A phenylalanine, set in a helix just after a proline, is the most distinctive residue of the site examined here. It belongs to the target, the N-terminal domain of a glutathione S-transferase from Gammaproteobacteria.

Target sequence: MATSPQNPAVVTRDDQEQEQVDRETDNLALYYYDTCPFCIRVLRTIERLRLKIELRDIRRVPAYREQLLQGGGSSTVPCLLIQKDDGSLDWLYESDAIMGYLEDRFA

The binder is a nanobody (VHH) that starts as: EVQLVESGGGLVQPGGSLRLSCAASGFTSSIDFVGWFRQAPGQEREFVALIDLIEDFADYEDSAKGRFTISRDNAKNTVYLQMNSLKPEDTGVYFCAANTASGGSREGFNYWGQGTQVTVSS

All structures and binding effects described here are predicted by computation, and none has been measured. Residues are numbered sequentially along each chain, not by an antibody scheme. Each variant makes replacements in the binder and is compared with the best design so far. At first that is the starting design, which has no reliably predicted position on the target.

Variant 1 combines Phe57Val in CDR2 with Glu107Tyr in CDR3 and is inferior by the score. One loop loses an aromatic ring, while the other gains one in place of an acid. The binder's placement stays uncertain, so contacts cannot explain the result.

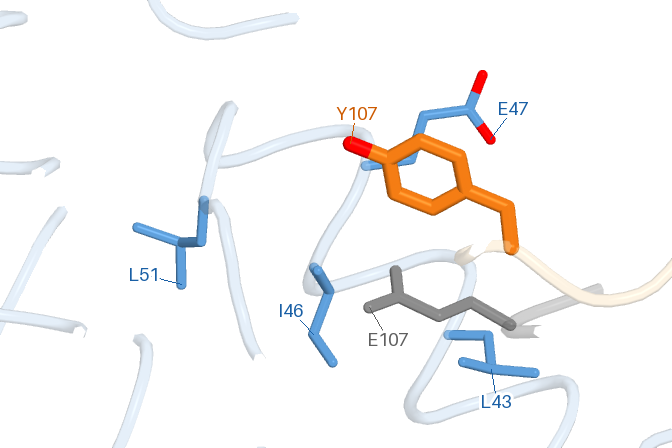
Glu107Tyr near target Leu43, Ile46 and Glu47, with the old binder overlaid on the new pose, the old side chain gray, the new one orange and target residues blue. Each close-up shows one of several predicted models, with close polar atoms joined by dashes; a bond that most other predictions lack is treated as absent in the text.

Variant 2, Glu55Gln in CDR2, leaves predicted affinity about the same. The neutral glutamine lies against target Arg41, but this contact brings no evident advantage, and the starting design is retained.

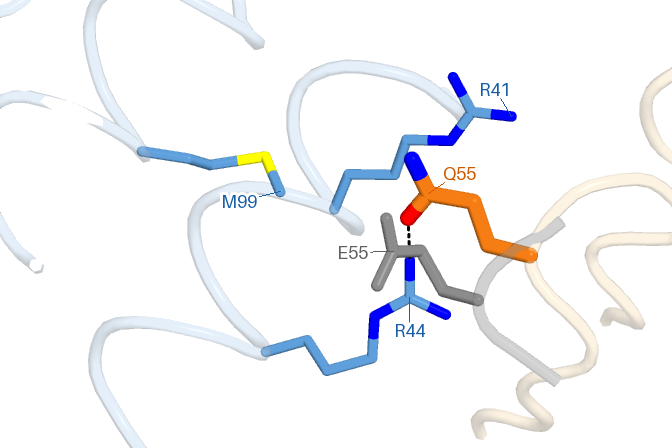
Glu55Gln with target Arg41, Arg44 and Met99.

Variant 3 places Gly103Arg in CDR3 and is level with the starting design. The arginine finds no lasting partner on the target, which may be why so large a chemical change matters so little.

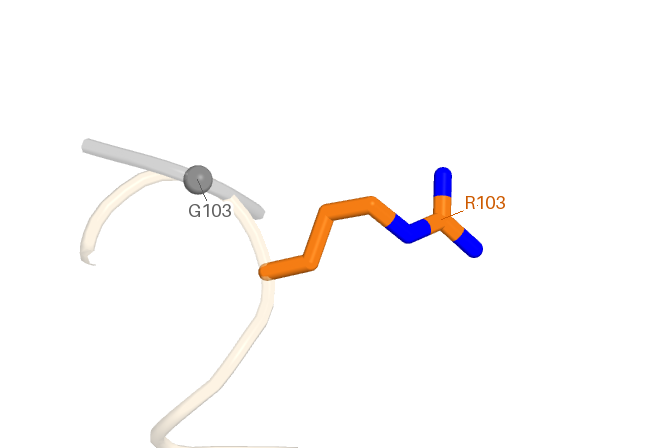
Gly103Arg, with no target residue near enough to be drawn.

Variant 4, with Asp52Tyr and Ile54Trp in CDR2 and Gly108Met in CDR3, is expected to reduce affinity. All three add bulk, but without a dependable model of the complex the loss cannot be traced to a contact.

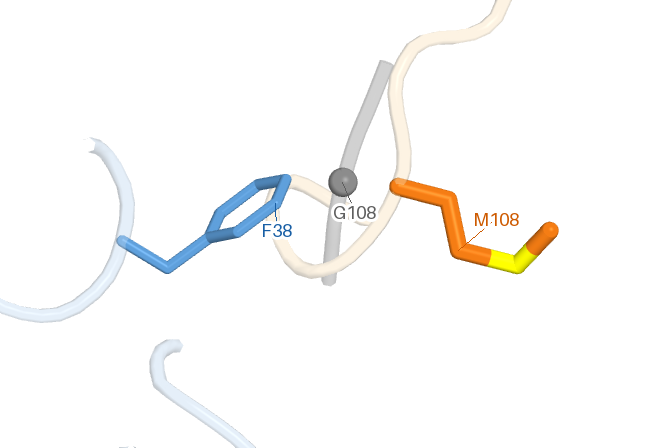
Gly108Met near target Phe38, with the old binder overlaid on the new pose.

Variant 5 joins Asp32Thr in CDR1 to Asn99Asp and Arg106Gly in CDR3, with essentially no effect on the score. Asp99 rests on target Pro37, Gly106 grazes target Phe38 and Val77, and Thr32 makes no consistent contact. None of the three is kept.

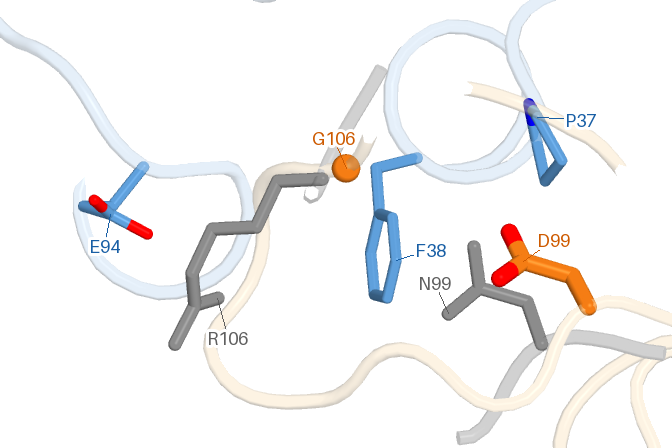
Arg106Gly and Asn99Asp with target Pro37, Phe38 and Glu94.

Variant 6 brings Asp56Phe and Ala58Tyr into CDR2 and is inferior by the score. Aromatic rings can bury considerable surface, but these two leave the binding orientation unresolved, and the cause of the decline is unclear.

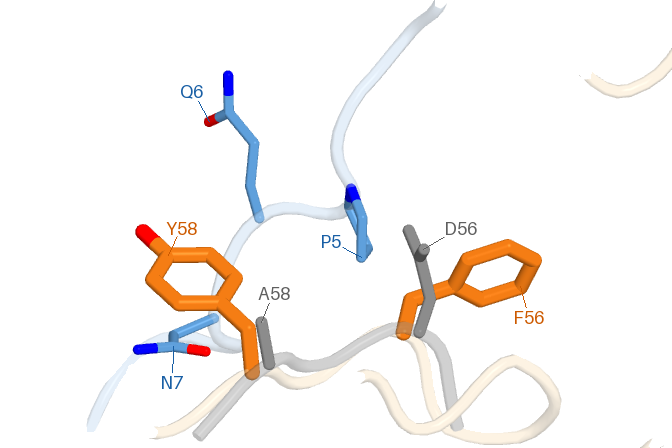
Ala58Tyr and Asp56Phe with target Pro5, Gln6 and Asn7.

In variant 7, Leu50Val and Asp56Gly in CDR2 are expected to reduce affinity. One shortens a hydrophobic side chain and the other removes a charge. Again there are no trustworthy contacts to interpret.

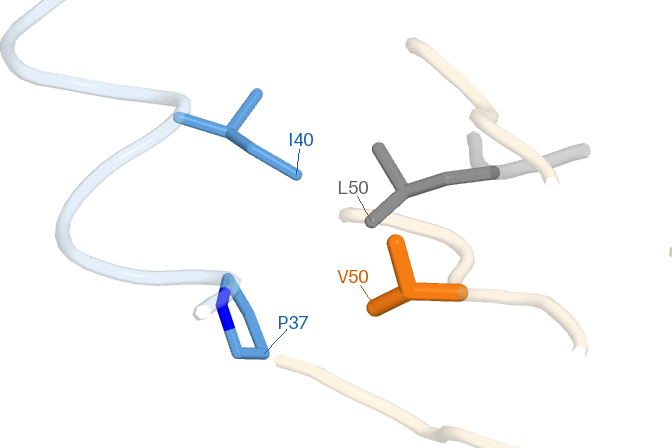
Leu50Val with target Pro37 and Ile40.

Variant 8 pairs Asp32Ser with Phe33Arg in CDR1 and scores as inferior to the starting design. The loop becomes more positive and loses a ring. Either change could be responsible, since the binder still has no settled placement.

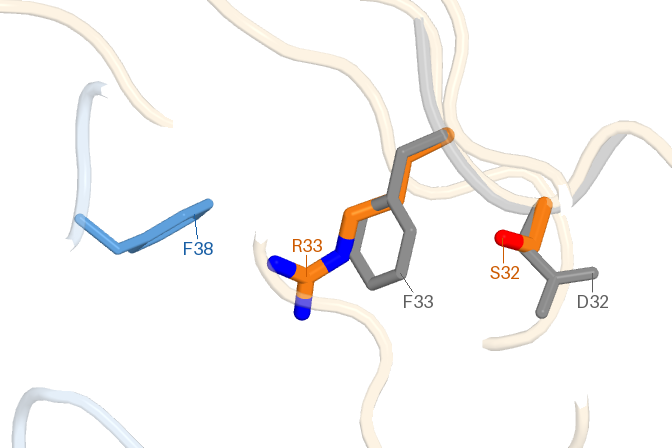
Phe33Arg and Asp32Ser near target Phe38, with the old binder overlaid on the new pose.

Variant 9, Leu50Phe in CDR2, is expected to enhance affinity. The binder now adopts a defined position, with Phe50 against target Pro37 and Ile40. The larger ring plausibly covers this nonpolar face of the helix better than leucine does in this setting. This becomes the best design so far.

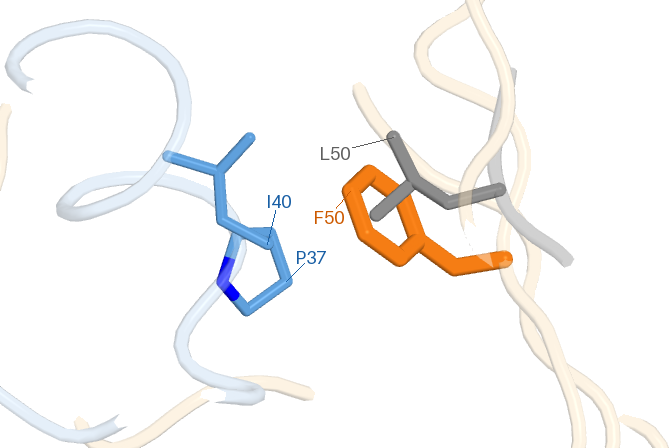
Leu50Phe with target Pro37 and Ile40.

Variant 10 adds Asp59Thr in CDR2, is superior by the score and is carried forward. Both side chains only brush target Ile40, so the contacts show no clear cause. Removing a charge from beside a hydrophobic residue is one possible benefit.

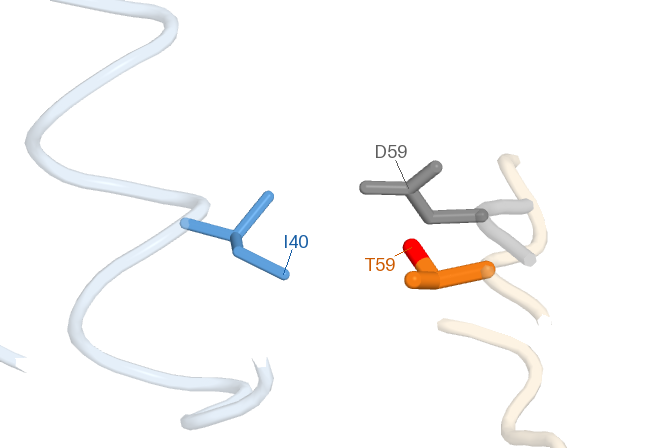
Asp59Thr with target Ile40.

Variant 11, Ser105Thr with Glu107Arg in CDR3, makes little difference to predicted affinity. Thr105 stays against target Glu94 but loses the hydrogen bonds that serine makes there. Arg107 keeps the contact with target Thr76 and gives up the one with target Tyr33. These interactions seem dispensable or compensated, and the variant is set aside.

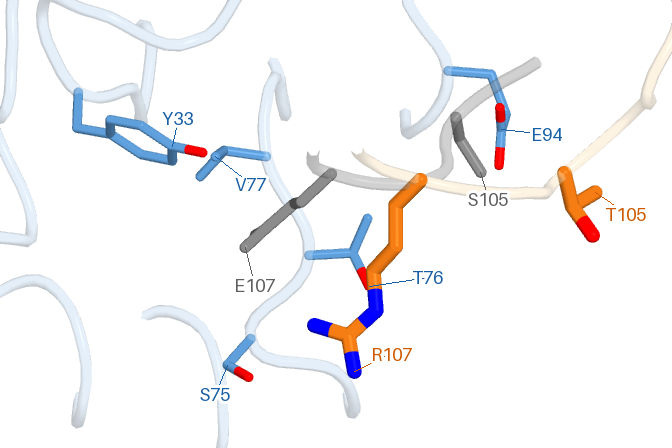
Glu107Arg and Ser105Thr with target Tyr33, Thr76 and Glu94.

Variant 12 introduces Arg106Ser and Glu107Leu in CDR3 and roughly ties with the best design so far, which is retained. Binder position 106 skims target Phe38 with either side chain. Leu107 still meets target Thr76, while a backbone hydrogen bond replaces the packing against target Tyr33. Position 107 thus appears to tolerate acidic, basic and nonpolar residues.

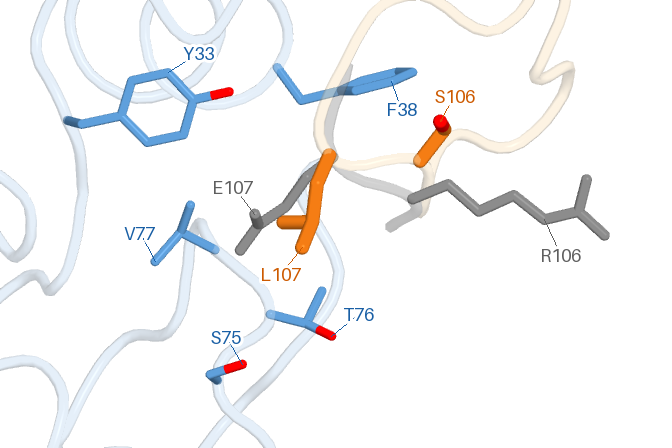
Glu107Leu and Arg106Ser with target Tyr33, Phe38 and Thr76.

Variant 13, Phe33Trp in CDR1, is expected to reduce affinity sharply. The binder's Phe33 nestles among target Pro37, Phe38 and Arg41, whereas with tryptophan the complex can no longer be modelled reliably. The likely reason is a snug space that accepts a single ring but not the larger indole. Phenylalanine stays.

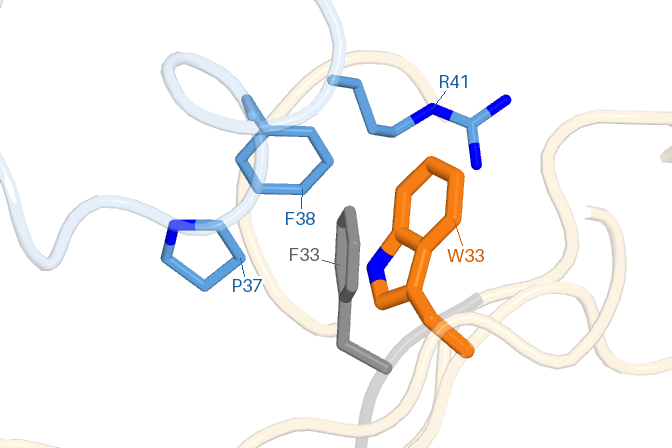
Phe33Trp with target Pro37, Phe38 and Arg41.

Variant 14 repeats Glu55Gln in the updated CDR2, and the score hardly moves. Glutamine preserves the packing against target Arg41 but forfeits the salt bridge to target Arg44. That bridge may contribute little on balance, as is common when water competes for charged groups. The replacement is not adopted.

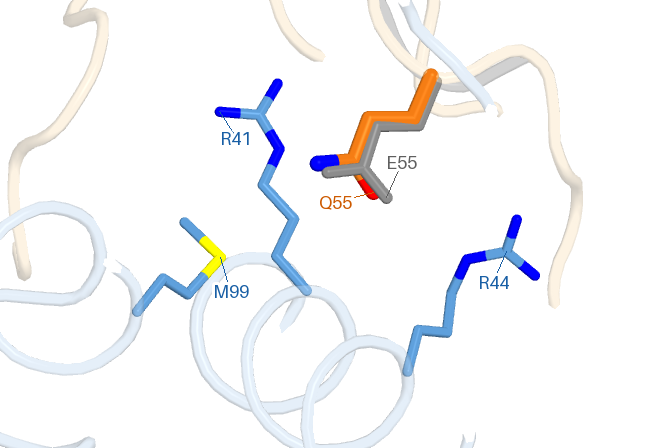
Glu55Gln beside target Arg41, Arg44 and Met99.

Variant 15 combines Asp32Gln in CDR1 with Ser105Asp in CDR3 and is superior by the score. Gln32 exchanges a salt bridge with target Arg41 for a hydrogen bond and reaches target Phe38. Asp105 keeps the backbone hydrogen bond to target Glu94, though not serine's other bond to it. It also settles against target Phe38 and Ser95, forming hydrogen bonds to both the backbone and the side chain of Ser95.

These bonds may outweigh the repulsion between Asp105 and the nearby target Glu94. However, the binder also shifts on the target, and neither replacement is tested alone. Both are carried forward.

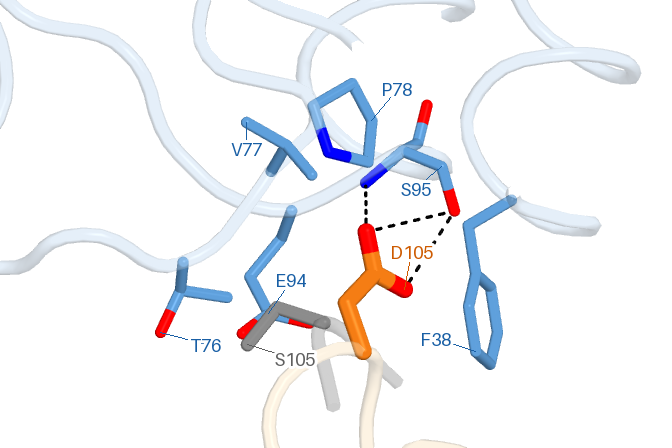
Ser105Asp with target Phe38, Glu94 and Ser95.

In variant 16, Phe50Leu and Glu55Asp in CDR2, together with Asn99Val in CDR3, are expected to enhance affinity. The restored Leu50 touches target Pro37, but both it and binder Phe57 lose contact with target Ile40. The shorter Asp55 keeps a salt bridge to target Arg44 and lets go of Arg41. Val99 lies against target Phe38, as asparagine does.

Since contacts are mostly lost, the gain may reflect a better match between nonpolar valine and the aromatic ring, although no variant isolates this. All three replacements are kept, so the ring at position 50 is not essential in this setting.

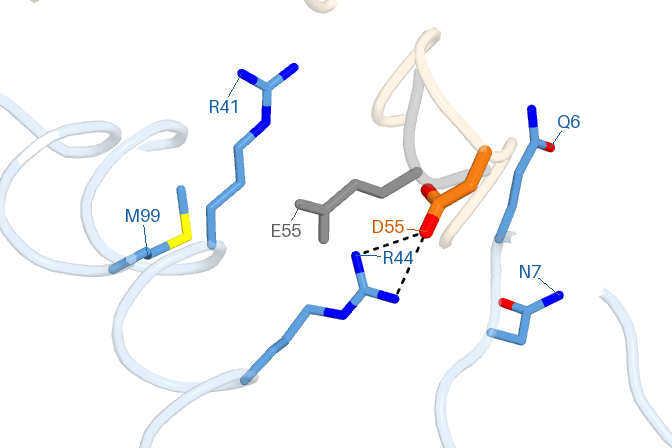
Glu55Asp with target Arg41, Arg44 and neighboring residues.

Variant 17, Ala101Gly with Gly108Asn in CDR3, is superior by the score and becomes the best design so far. Neither original residue engages the target consistently. Gly101 now lightly contacts target Phe38, and Asn108 hydrogen-bonds to target Tyr33 while resting on Pro37. Elsewhere, binder Asp52 gains a salt bridge to target Arg44. The improvement could come from the new amide, a more flexible loop or both.

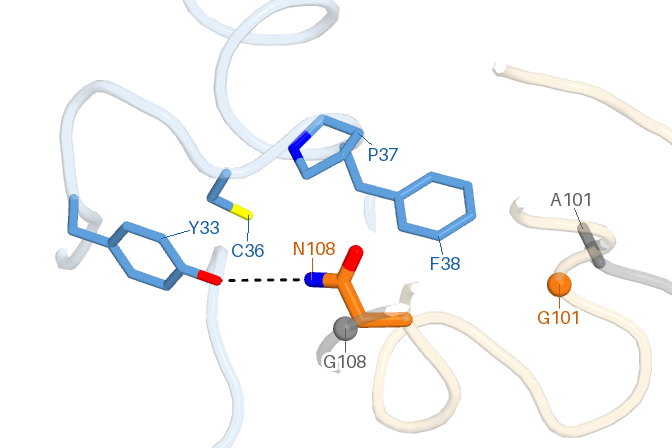
Gly108Asn and Ala101Gly near target Tyr33, Pro37 and Phe38, with the old binder overlaid on the new pose.

Variant 18 pairs Asp52Glu in CDR2 with Gly104Met in CDR3 and is expected to reduce affinity. Glu52 retains the salt bridges to target Arg41 and Arg44 and adds packing against Arg41. Met104, like glycine, only grazes target Phe38 and Glu94. The contacts do not account for the decline, though a longer acid may cost more to hold still, or the loop may need its glycine. Neither replacement is kept.

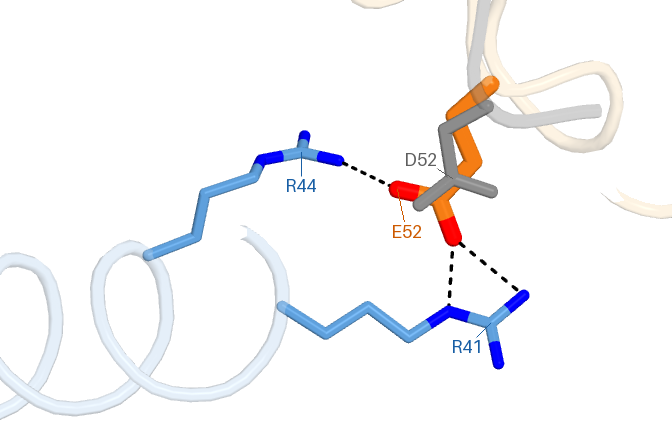
Asp52Glu with target Arg41 and Arg44.

The best design overall is variant 17, which is far superior to the start by the score and has a confidently predicted interface. It carries Asp32Gln, Glu55Asp, Asp59Thr, Asn99Val, Ala101Gly, Ser105Asp and Gly108Asn.

Final sequence: EVQLVESGGGLVQPGGSLRLSCAASGFTSSIQFVGWFRQAPGQEREFVALIDLIDDFATYEDSAKGRFTISRDNAKNTVYLQMNSLKPEDTGVYFCAAVTGSGGDRENFNYWGQGTQVTVSS

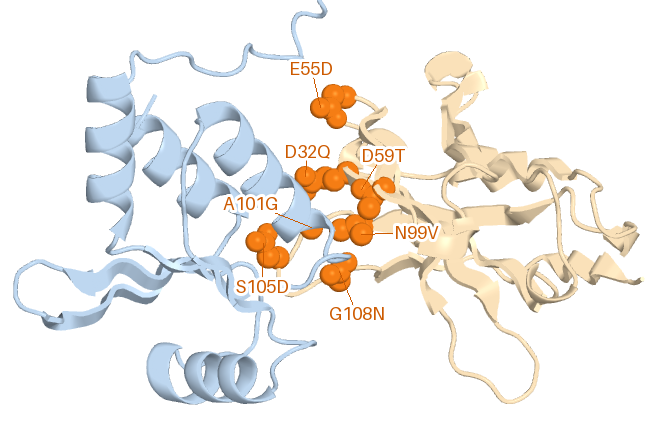
The whole final complex, with the target pale blue, the binder pale orange and side chains that differ from the start as orange spheres.

Against this target, the predictions favor a close-fitting nonpolar surface over Pro37, Phe38 and Ile40. Binder Phe33 is central to it, with Val99 on target Phe38, Leu50 and Phe109 on target Pro37, and Phe57 and the uncharged Thr59 on target Ile40. Framework Phe47 extends this surface to target Thr35.

Around that core, the favored side chains are polar. Binder Asp52 pairs with target Arg41 and Arg44, supported by Asp55 at Arg44 and Gln32 at Arg41. In CDR3, Asp105 hydrogen-bonds to target Ser95 and Asn108 to target Tyr33, although each is tested only alongside another replacement. Binder positions 103, 106 and 107 appear comparatively tolerant in the settings tried.

The predictions argue most strongly against enlarging binder Phe33 to tryptophan. More tentatively, because the evidence comes from combined replacements, they disfavor arginine at binder position 33, valine at 50 or 57, replacing Asp52 or Asp56, and adding several aromatic residues to CDR2 at once.